Interviewer: The target is the head-tail connector protein from Sphingobacterium: MVTLDQVKEALSIDYPDQDNYLDVLLKGSVSRAEKITGRNYTNPLADNYEAMPFDVQKAVVQLTATDYAVRDDIGAEGANSTADNAAIYTLRAHCKTPMF

The starting antibody Fv is: VH: QVQLQESGPGLVKPSETLSLTCTVSGFSLTHILIHWVRQAPGKGLEWLGVISEKGETVYNTPFTSRLTISVDTSKNQFSLKLSSVTAADTAVYYCARAADYYLDHWGQGTLVTVSS VL: EIVLTQSPDFQSVTPKEKVTITCRASQSVGKNLHWYQQKPDQSPKLLIKHASTLASGIPSRFSGSGSGTDFTLTINSLEAEDAATYYCQQEDGLLLTFGQGTKLEIK

A model of the two together, with the target as the first chain:
């Protein structure tokens, strides 16, 4: 499972002022990964639980980092689209059932 | 001047959907979190959920099947919908801004009564 | 779920007395414990953040202390305007919870 520390390291954030905001974004990115893959990474008591693979974890970190980005960054729009596409591709490669 | 103001109908019939709007002003929405909290008459505070300006949500567990929180940043509006209401959903509903795991500004609240 | 239990539920108090309210968490919350004041027919107002830091505009007669599971709100010289209900609040895994409230009334 992705931790807040992994997200903060990816963003080079070493202070706690944005922890609450980043936590909400991270939770949303994990939910999005579950929707795309059709897998359960979050409820270990359910029969269909599986540990999140490392490449899925990297995809979730990337989605979270992209959500955090402010649109007035130079090049951010183009770089964020490319990074998001790679993350979504990774998630779709893990899809348990066909997406329609 | 930071302001949050809840609005919506004062009366909702049982089994229908409660729908509220929180209109905000006086601060940037960048990296902001808005929470919804309610208070039944004579009772304590009950947290419902949180939304980011990007639309990411977290809901309190009892409400995950009935609650939808959304945002329209072009209108500075955050919305709450609670489906299948009963008399137990009668409360004053607040929206509030988070700063760092605490709620630094609250709206004045709006009373919603669930009654036939 | 972390449960916050406040003590007392209700207290009748005399002006200029020192008042102490406690909040106990069912497991450690570090310093992530915050206090709100709610006067009758008003919305809650942030009073103390991170266990001990006064919010902007809060009089110095209010103070907070504690860490881990046991927290205290103190009003060093009660004013009549301090008649209100006080709530502690914590966050765990993005889930906010509140204590049940402590109501202070003036004798």
């Amino acid at each position: 499972m992705v931790t807040l520390d992994q997200v903060k390291e990816a963003l080079s954030i070493d202070y706690p002022d944005q922890d609450n905001y980043l936590d909400v974004l991270l939770k949303g990115s994990v939910s999005r990964a579950e929707k795309i893959t059709g897998r359960n990474y979050t409820n270990p008591l359910a029969d269909n639980y599986e540990a999140m693979p490392f490449d899925v974890q990297k995809a979730v970190v990337q989605l979270t980092a992209t959500d955090y980005a402010v649109r007035d960054d130079i090049g951010a729009e183009g770089a964020n689209s490319t990074a998001d596409n790679a993350a979504i591709y990774t998630l779709r490669a893990h899809c348990k059932t066909p997406m329609f | 001047q930071v302001q949050l103001q809840e609005s919506g109908p004062g009366l909702v019939k049982p089994s229908e959907t409660l729908s509220l709007t929180c209109t905000v002003s006086g601060f940037s929405l960048t990296h902001i979190l808005i929470h919804w909290v309610r208070q039944a008459p004579g009772k304590g505070l009950e947290w419902l959920g949180v939304i980011s300006e990007k639309g990411e949500t977290v809901y309190n567990t009892p409400f995950t099947s009935r609650l939808t929180i959304s945002v329209d940043t072009s209108k500075n509006q955050f919305s709450l919908k609670l489906s299948s209401v009963t008399a137990a959903d009668t409360a004053v509903y607040y929206c509030a801004r988070a700063a760092d795991y605490y709620l630094d500004h609250w709206g004045q609240g709006t009373l919603v009564t669930v009654s036939s | 779920e972390i449960v916050l239990t406040q003590s007392p539920d209700f207290q009748s108090v005399t002006p200029k007395e020192k008042v102490t309210i406690t909040c106990r968490a069912s497991q450690s919350v570090g310093k992530n414990l915050h206090w709100y004041q709610q006067k009758p027919d008003q919305s809650p107002k942030l009073l103390i953040k991170h266990a001990s830091t006064l919010a902007s505009g809060i009089p110095s007669r209010f103070s907070g202390s504690g860490s881990g599971t046991d927290f205290t709100l103190t009003i060093n010289s009660l004013e009549a305007e301090d008649a209100a209900t006080y709530y502690c609040q914590q966050e765990d895994g993005l889930l906010l919870t509140f204590g049940q409230g402590t109501k202070l009334e003036i004798k």

Designer: All structures and changes in binding here come from computation, not measurement.

Interviewer: Numbering sequentially along each chain, the first step is heavy I to Y at position 32 with light L to K at position 94. What happens?

Designer: Heavy I32 only grazes target Y21, while light L94 rests against target D23, V24 and K27. The variant is predicted to bind more weakly, so the start remains the baseline. No reliable pose emerges. A lysine beside target K27 may be repelled, but either mutation could be responsible.

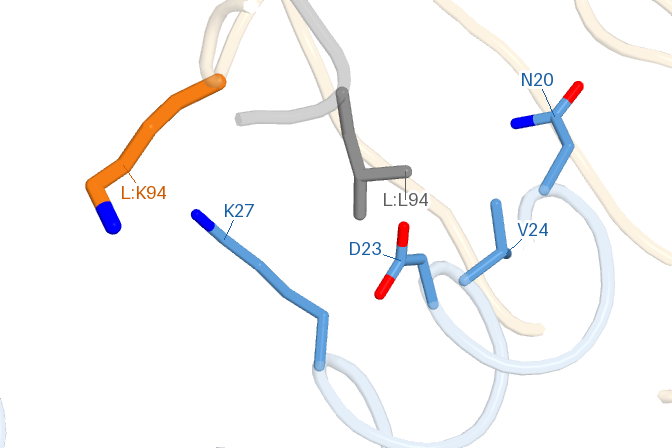
Light L to K at position 94, overlaid on the baseline pose, with the old side chain gray, the new one orange and target N20, D23, V24 and K27 blue. Only one of the repeated predictions is pictured each time, with dashes for its possible hydrogen bonds; the text follows the consensus of the predictions, so the two can differ.

Interviewer: What about heavy H to K at position 31 with light G to Y at position 93?

Designer: Heavy H31 lies against target Y21 and Y68 and hydrogen-bonds to the latter's backbone. Light G93 just brushes target K27. Predicted binding is improved, and this becomes the baseline. The new residues make the same contacts, and heavy K54 loses a hydrogen bond to the target A69 backbone, so the contacts don't explain the gain.

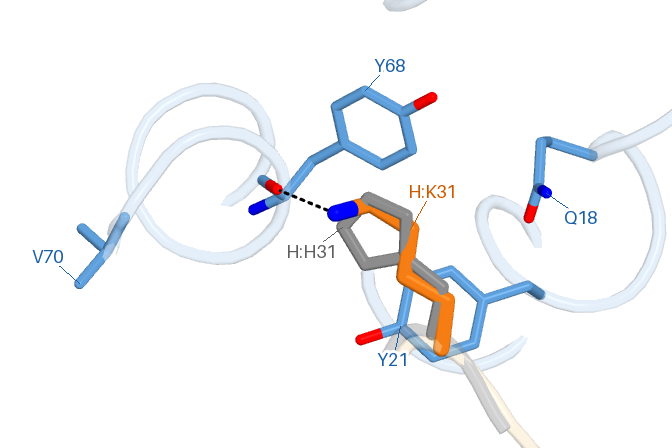
Heavy H to K at position 31, beside target Q18, Y21, Y68 and V70.

Interviewer: And heavy L to Y at position 33?

Designer: That leucine nestles against target N20, Y21 and V24. The variant is a far poorer predicted binder and is dropped. Its pose is uncertain, but the ring may be too bulky for a spot so close to the helix.

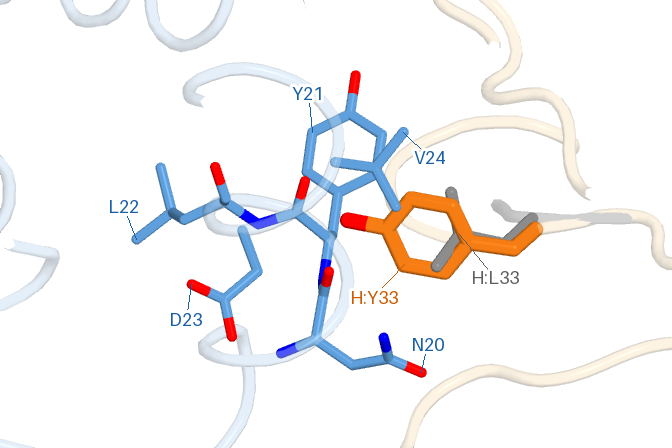
Heavy L to Y at position 33, overlaid on the baseline pose near target N20, Y21 and V24.

Interviewer: How about light Y to D at position 93 with light L to V at position 94?

Designer: Light Y93 hardly reaches target K27, and light L94 contacts target D23, V24 and K27. This pair is predicted to bind much more tightly, and both are carried forward. Light D93 lies against target K27 and forms a salt bridge with it, while light V94 keeps the leucine's partners. Heavy V50 now meets target V24, heavy E56 meets target D67, and heavy K54 regains its bond to target A69. Charge pairing and a smaller neighbour may together let the antibody settle closer.

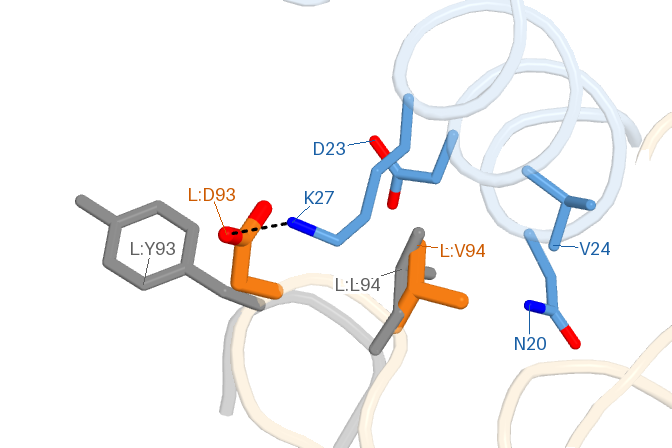
Light Y to D at position 93 and L to V at position 94, with target D23, V24 and K27.

Interviewer: What comes of heavy D to M at position 100 with light V to A at position 94?

Designer: Heavy D100 skims target N20, and light V94 covers target D23, V24 and K27. Predicted binding is greatly reduced, so the baseline stays. There is no dependable pose. Alanine may be too small for that patch, though the methionine could also contribute.

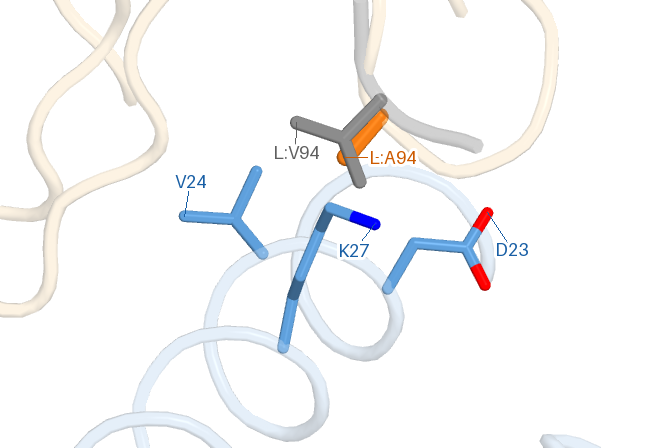
Light V to A at position 94, with target D23, V24 and K27.

Interviewer: And heavy K to T at position 54 with heavy Y to H at position 101?

Designer: Heavy K54 hydrogen-bonds to the backbone of target D67 and A69. Heavy Y101 lies across target D19, N20 and D23, hydrogen-bonding to each. The variant is predicted to bind much more weakly and is set aside. Heavy T54 touches target R71 instead, and heavy H101 keeps only a bond to target N20. Neighbouring contacts shift, with new bonds to target N20, but these probably cannot replace what the longer side chains supply.

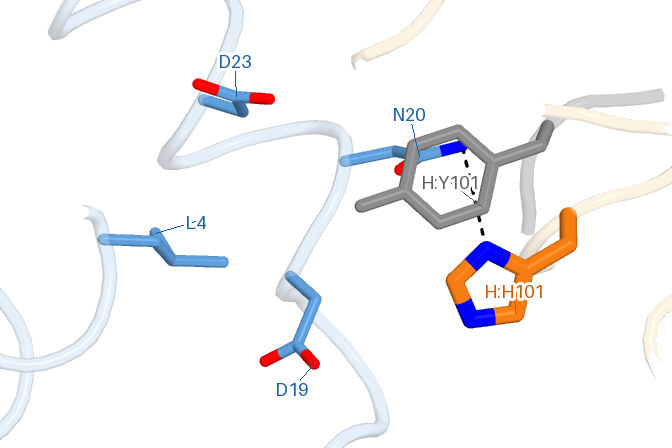
Heavy Y to H at position 101, with target D19, N20 and D23.

Interviewer: What if heavy L to Y at position 33 comes with light D to I at position 93?

Designer: The leucine sits on target N20, Y21 and V24, and the aspartate pairs with target K27. This is a far poorer predicted binder, so the baseline holds. No pose is trustworthy. Isoleucine cannot form the salt bridge, but the tyrosine is already damaging alone, so the isoleucine's share is unclear.

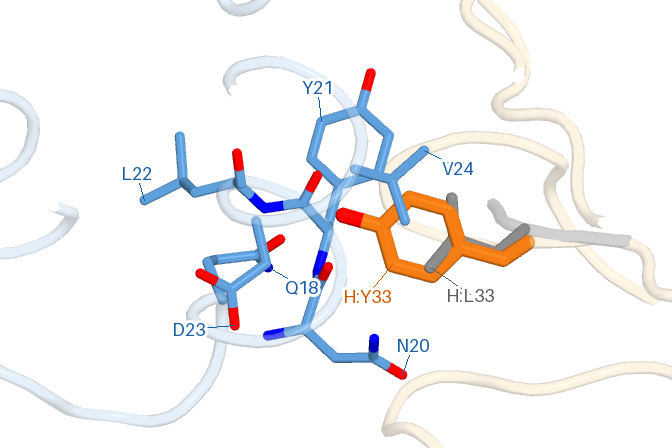
Heavy L to Y at position 33, superimposed on the baseline pose beside target N20, Y21 and V24.

Interviewer: How does light D to E at position 93 fare?

Designer: The aspartate both leans on target K27 and pairs with its charge. Predicted binding is reduced, and aspartate stays. Glutamate keeps the salt bridge but loses the close packing, while heavy Y101 loses its bond to the target D19 backbone and its packing against target D23. The extra length probably nudges the interface, suggesting that reach matters as well as charge.

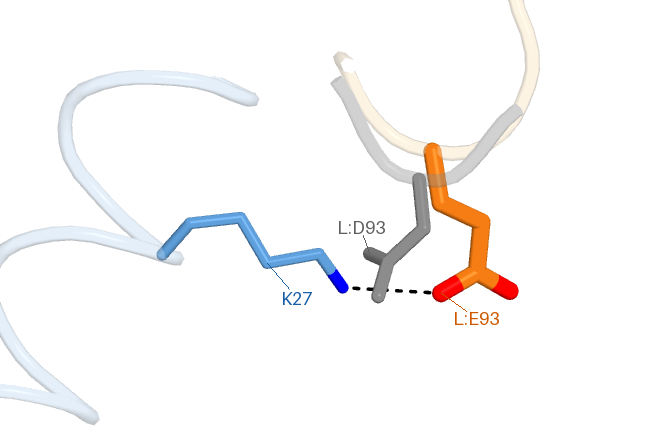
Light D to E at position 93, beside target K27.

Interviewer: And heavy K to H at position 31?

Designer: This restores the starting residue, replacing a lysine that touches target Y21 and Y68 and bonds to the latter's backbone. Predicted binding is essentially unchanged, so the baseline keeps lysine. Histidine holds those contacts and adds target Q18 and V70, without evident benefit. That hints that the second step's gain comes from light Y93, although the surrounding sequence differs.

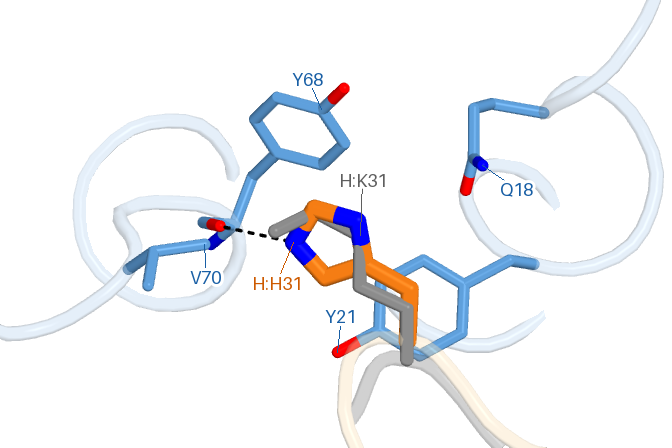
Heavy K to H at position 31, with target Q18, Y21, Y68 and V70.

Interviewer: What does heavy T to S at position 57 do?

Designer: The threonine makes only glancing contact with target G28. Predicted binding stays about the same, and the baseline is retained. Serine is just as peripheral, so the missing methyl group probably has little to do at the interface.

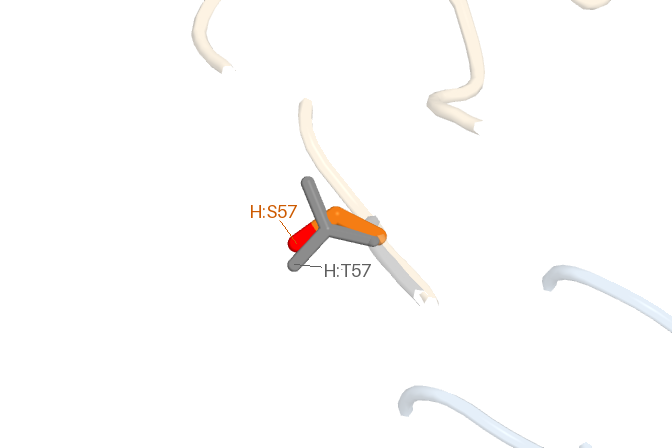
Heavy T to S at position 57, with no target residue near enough to draw.

Interviewer: What about heavy S to T at position 52 with light D to Y at position 93?

Designer: Heavy S52 lightly brushes target Y21 and L25, and light D93 makes the salt bridge to target K27. The pair is predicted to bind more weakly and is not kept. Heavy T52 now presses against target Y21 and V24. Light Y93 contacts target D23 and K27, bonding to the latter's backbone. However, the salt bridge disappears, along with the backbone hydrogen bonds linking heavy Y101 to target D19 and N20. Those losses plausibly outweigh the added contact.

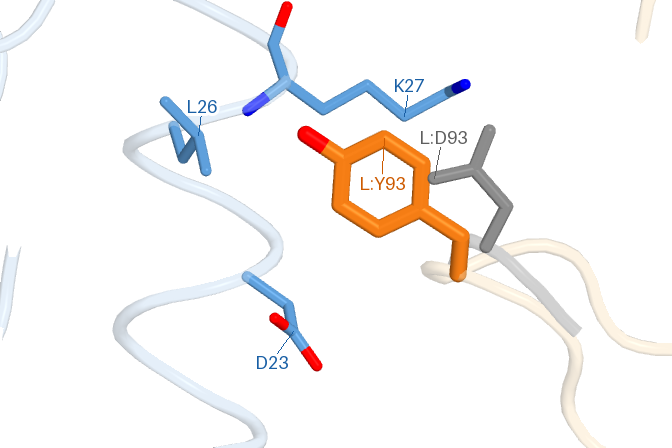
Light D to Y at position 93, with target D23, L26 and K27.

Interviewer: And heavy D to L at position 100 with heavy Y to L at position 101?

Designer: The aspartate scarcely meets target N20, whereas the tyrosine engages target D19, N20 and D23. Predicted binding is sharply reduced, leaving the baseline in place. The pose is unresolved, but leucine side chains cannot hydrogen-bond, which probably suits this polar patch badly.

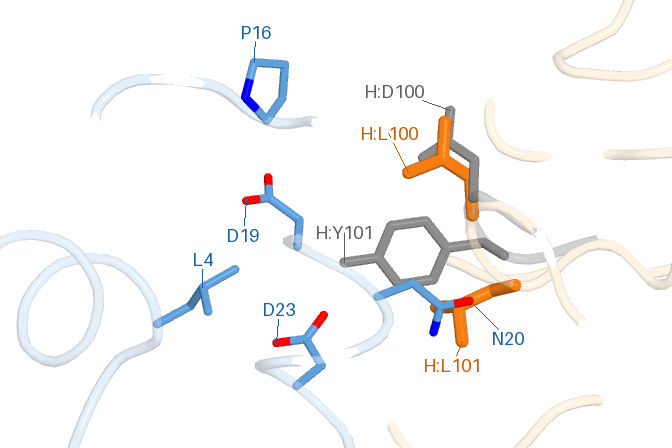
Heavy D to L at position 100 and Y to L at position 101, overlaid on the baseline pose near target P16, D19, N20 and D23.

Interviewer: How about heavy L to N at position 33?

Designer: The leucine's partners are target N20, Y21 and V24. Asparagine makes a much poorer predicted binder and is discarded. It yields no reliable pose. Asparagine is roughly leucine's size but polar, so together with the tyrosine result, this suggests the site needs both modest bulk and hydrophobic character.

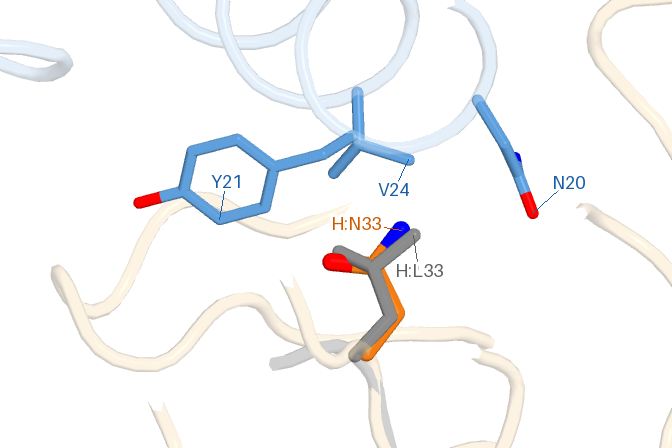
Heavy L to N at position 33, overlaid on the baseline pose near target N20, Y21 and V24.

Interviewer: What follows from heavy S to T at position 52 with light V to L at position 94?

Designer: The serine grazes target Y21 and L25, and the valine fits against target D23, V24 and K27. The variant is predicted to bind far more weakly, so neither mutation is kept. It cannot be placed with confidence. Enlarging two residues near target V24 may crowd the helix, though neither change is isolated here.

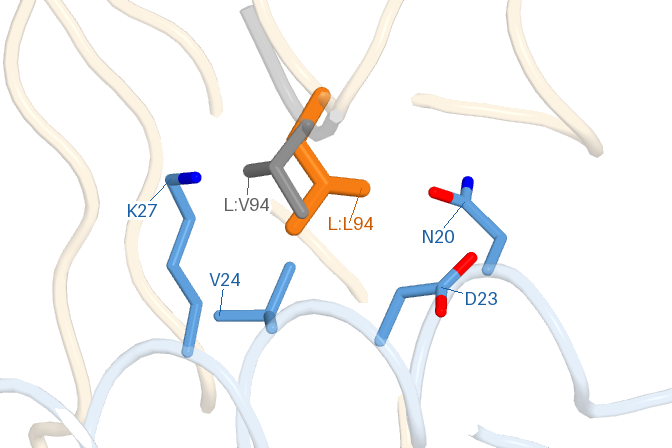
Light V to L at position 94, with target N20, D23, V24 and K27.

Interviewer: And heavy D to N at position 100 with light V to Y at position 94?

Designer: Heavy D100 sits at the edge of target N20, and light V94 touches target D23, V24 and K27. Predicted binding is greatly reduced, and the baseline stands. Heavy N100 gains bonds to the backbone of target P16 and N20, but light Y94 reaches only target D23 and K27. Heavy E56 loses contact with target G28 and D67, and heavy Y101 loses a bond to the target N20 backbone. The large ring may shift the antibody, though the asparagine could share the blame.

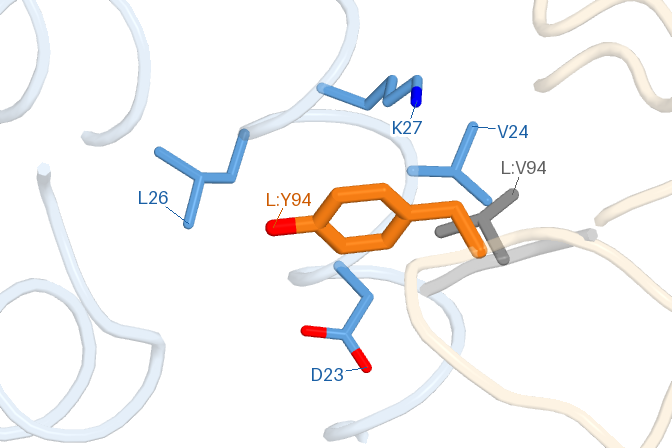
Light V to Y at position 94, with target D23, V24, L26 and K27.

Interviewer: What happens with heavy E to V at position 56?

Designer: The glutamate lies against target L25, G28 and D67. It forms a salt bridge with target R32 but also sits near the negative charge of target D67. Valine is predicted to bind more tightly and joins the baseline. It keeps contact with target L25 and D67 only. Removing the repulsion and offering target L25 a nonpolar neighbour apparently outweighs losing the salt bridge.

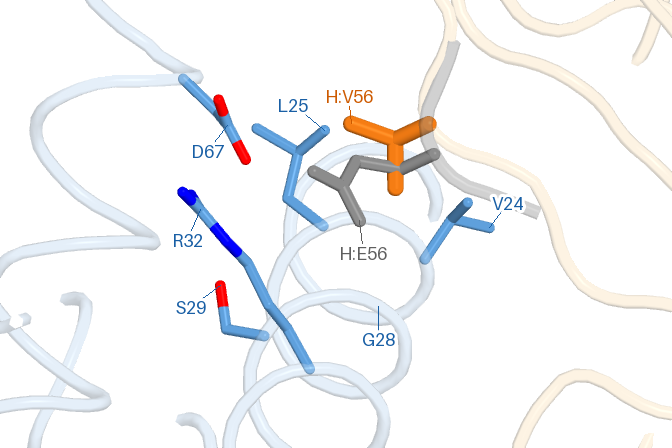
Heavy E to V at position 56, with target L25, G28, R32 and D67.

Interviewer: Which design ranks best overall?

Designer: That one, which is predicted to bind far more tightly than the start and has a confidently modelled interface. It differs by heavy K31 and V56 and light D93 and V94: VH: QVQLQESGPGLVKPSETLSLTCTVSGFSLTKILIHWVRQAPGKGLEWLGVISEKGVTVYNTPFTSRLTISVDTSKNQFSLKLSSVTAADTAVYYCARAADYYLDHWGQGTLVTVSS VL: EIVLTQSPDFQSVTPKEKVTITCRASQSVGKNLHWYQQKPDQSPKLLIKHASTLASGIPSRFSGSGSGTDFTLTINSLEAEDAATYYCQQEDDVLLTFGQGTKLEIK

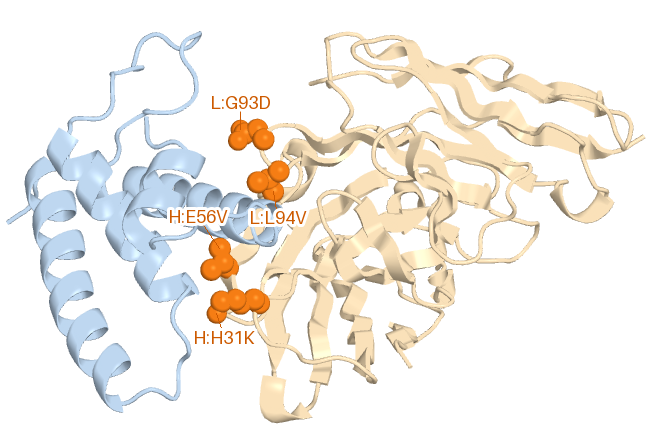
The whole final complex, with the target pale blue, the binder pale orange and side chains that differ from the start as orange spheres.

Interviewer: So what does this target want from a binder?

Designer: The predictions favor compact hydrophobic side chains along the helix carrying target Y21, V24 and L25: leucine at heavy 33 and valines at heavy 56 and light 94. Around them, they favor a short acid at light 93 for target K27, and tyrosine at heavy 101 for target D19, N20 and D23. Heavy K54 bonds to the target backbone, as does either lysine or histidine at heavy 31. The preferences at heavy 54, heavy 101 and light 94 are less certain, since they rest on paired mutations.

The predictions disfavor bulky or polar replacements at heavy 33 and probably light 94, a longer acid at light 93, and a negative charge beside target D67. They also caution against adding contacts at the expense of the hydrogen bonds made by heavy Y101.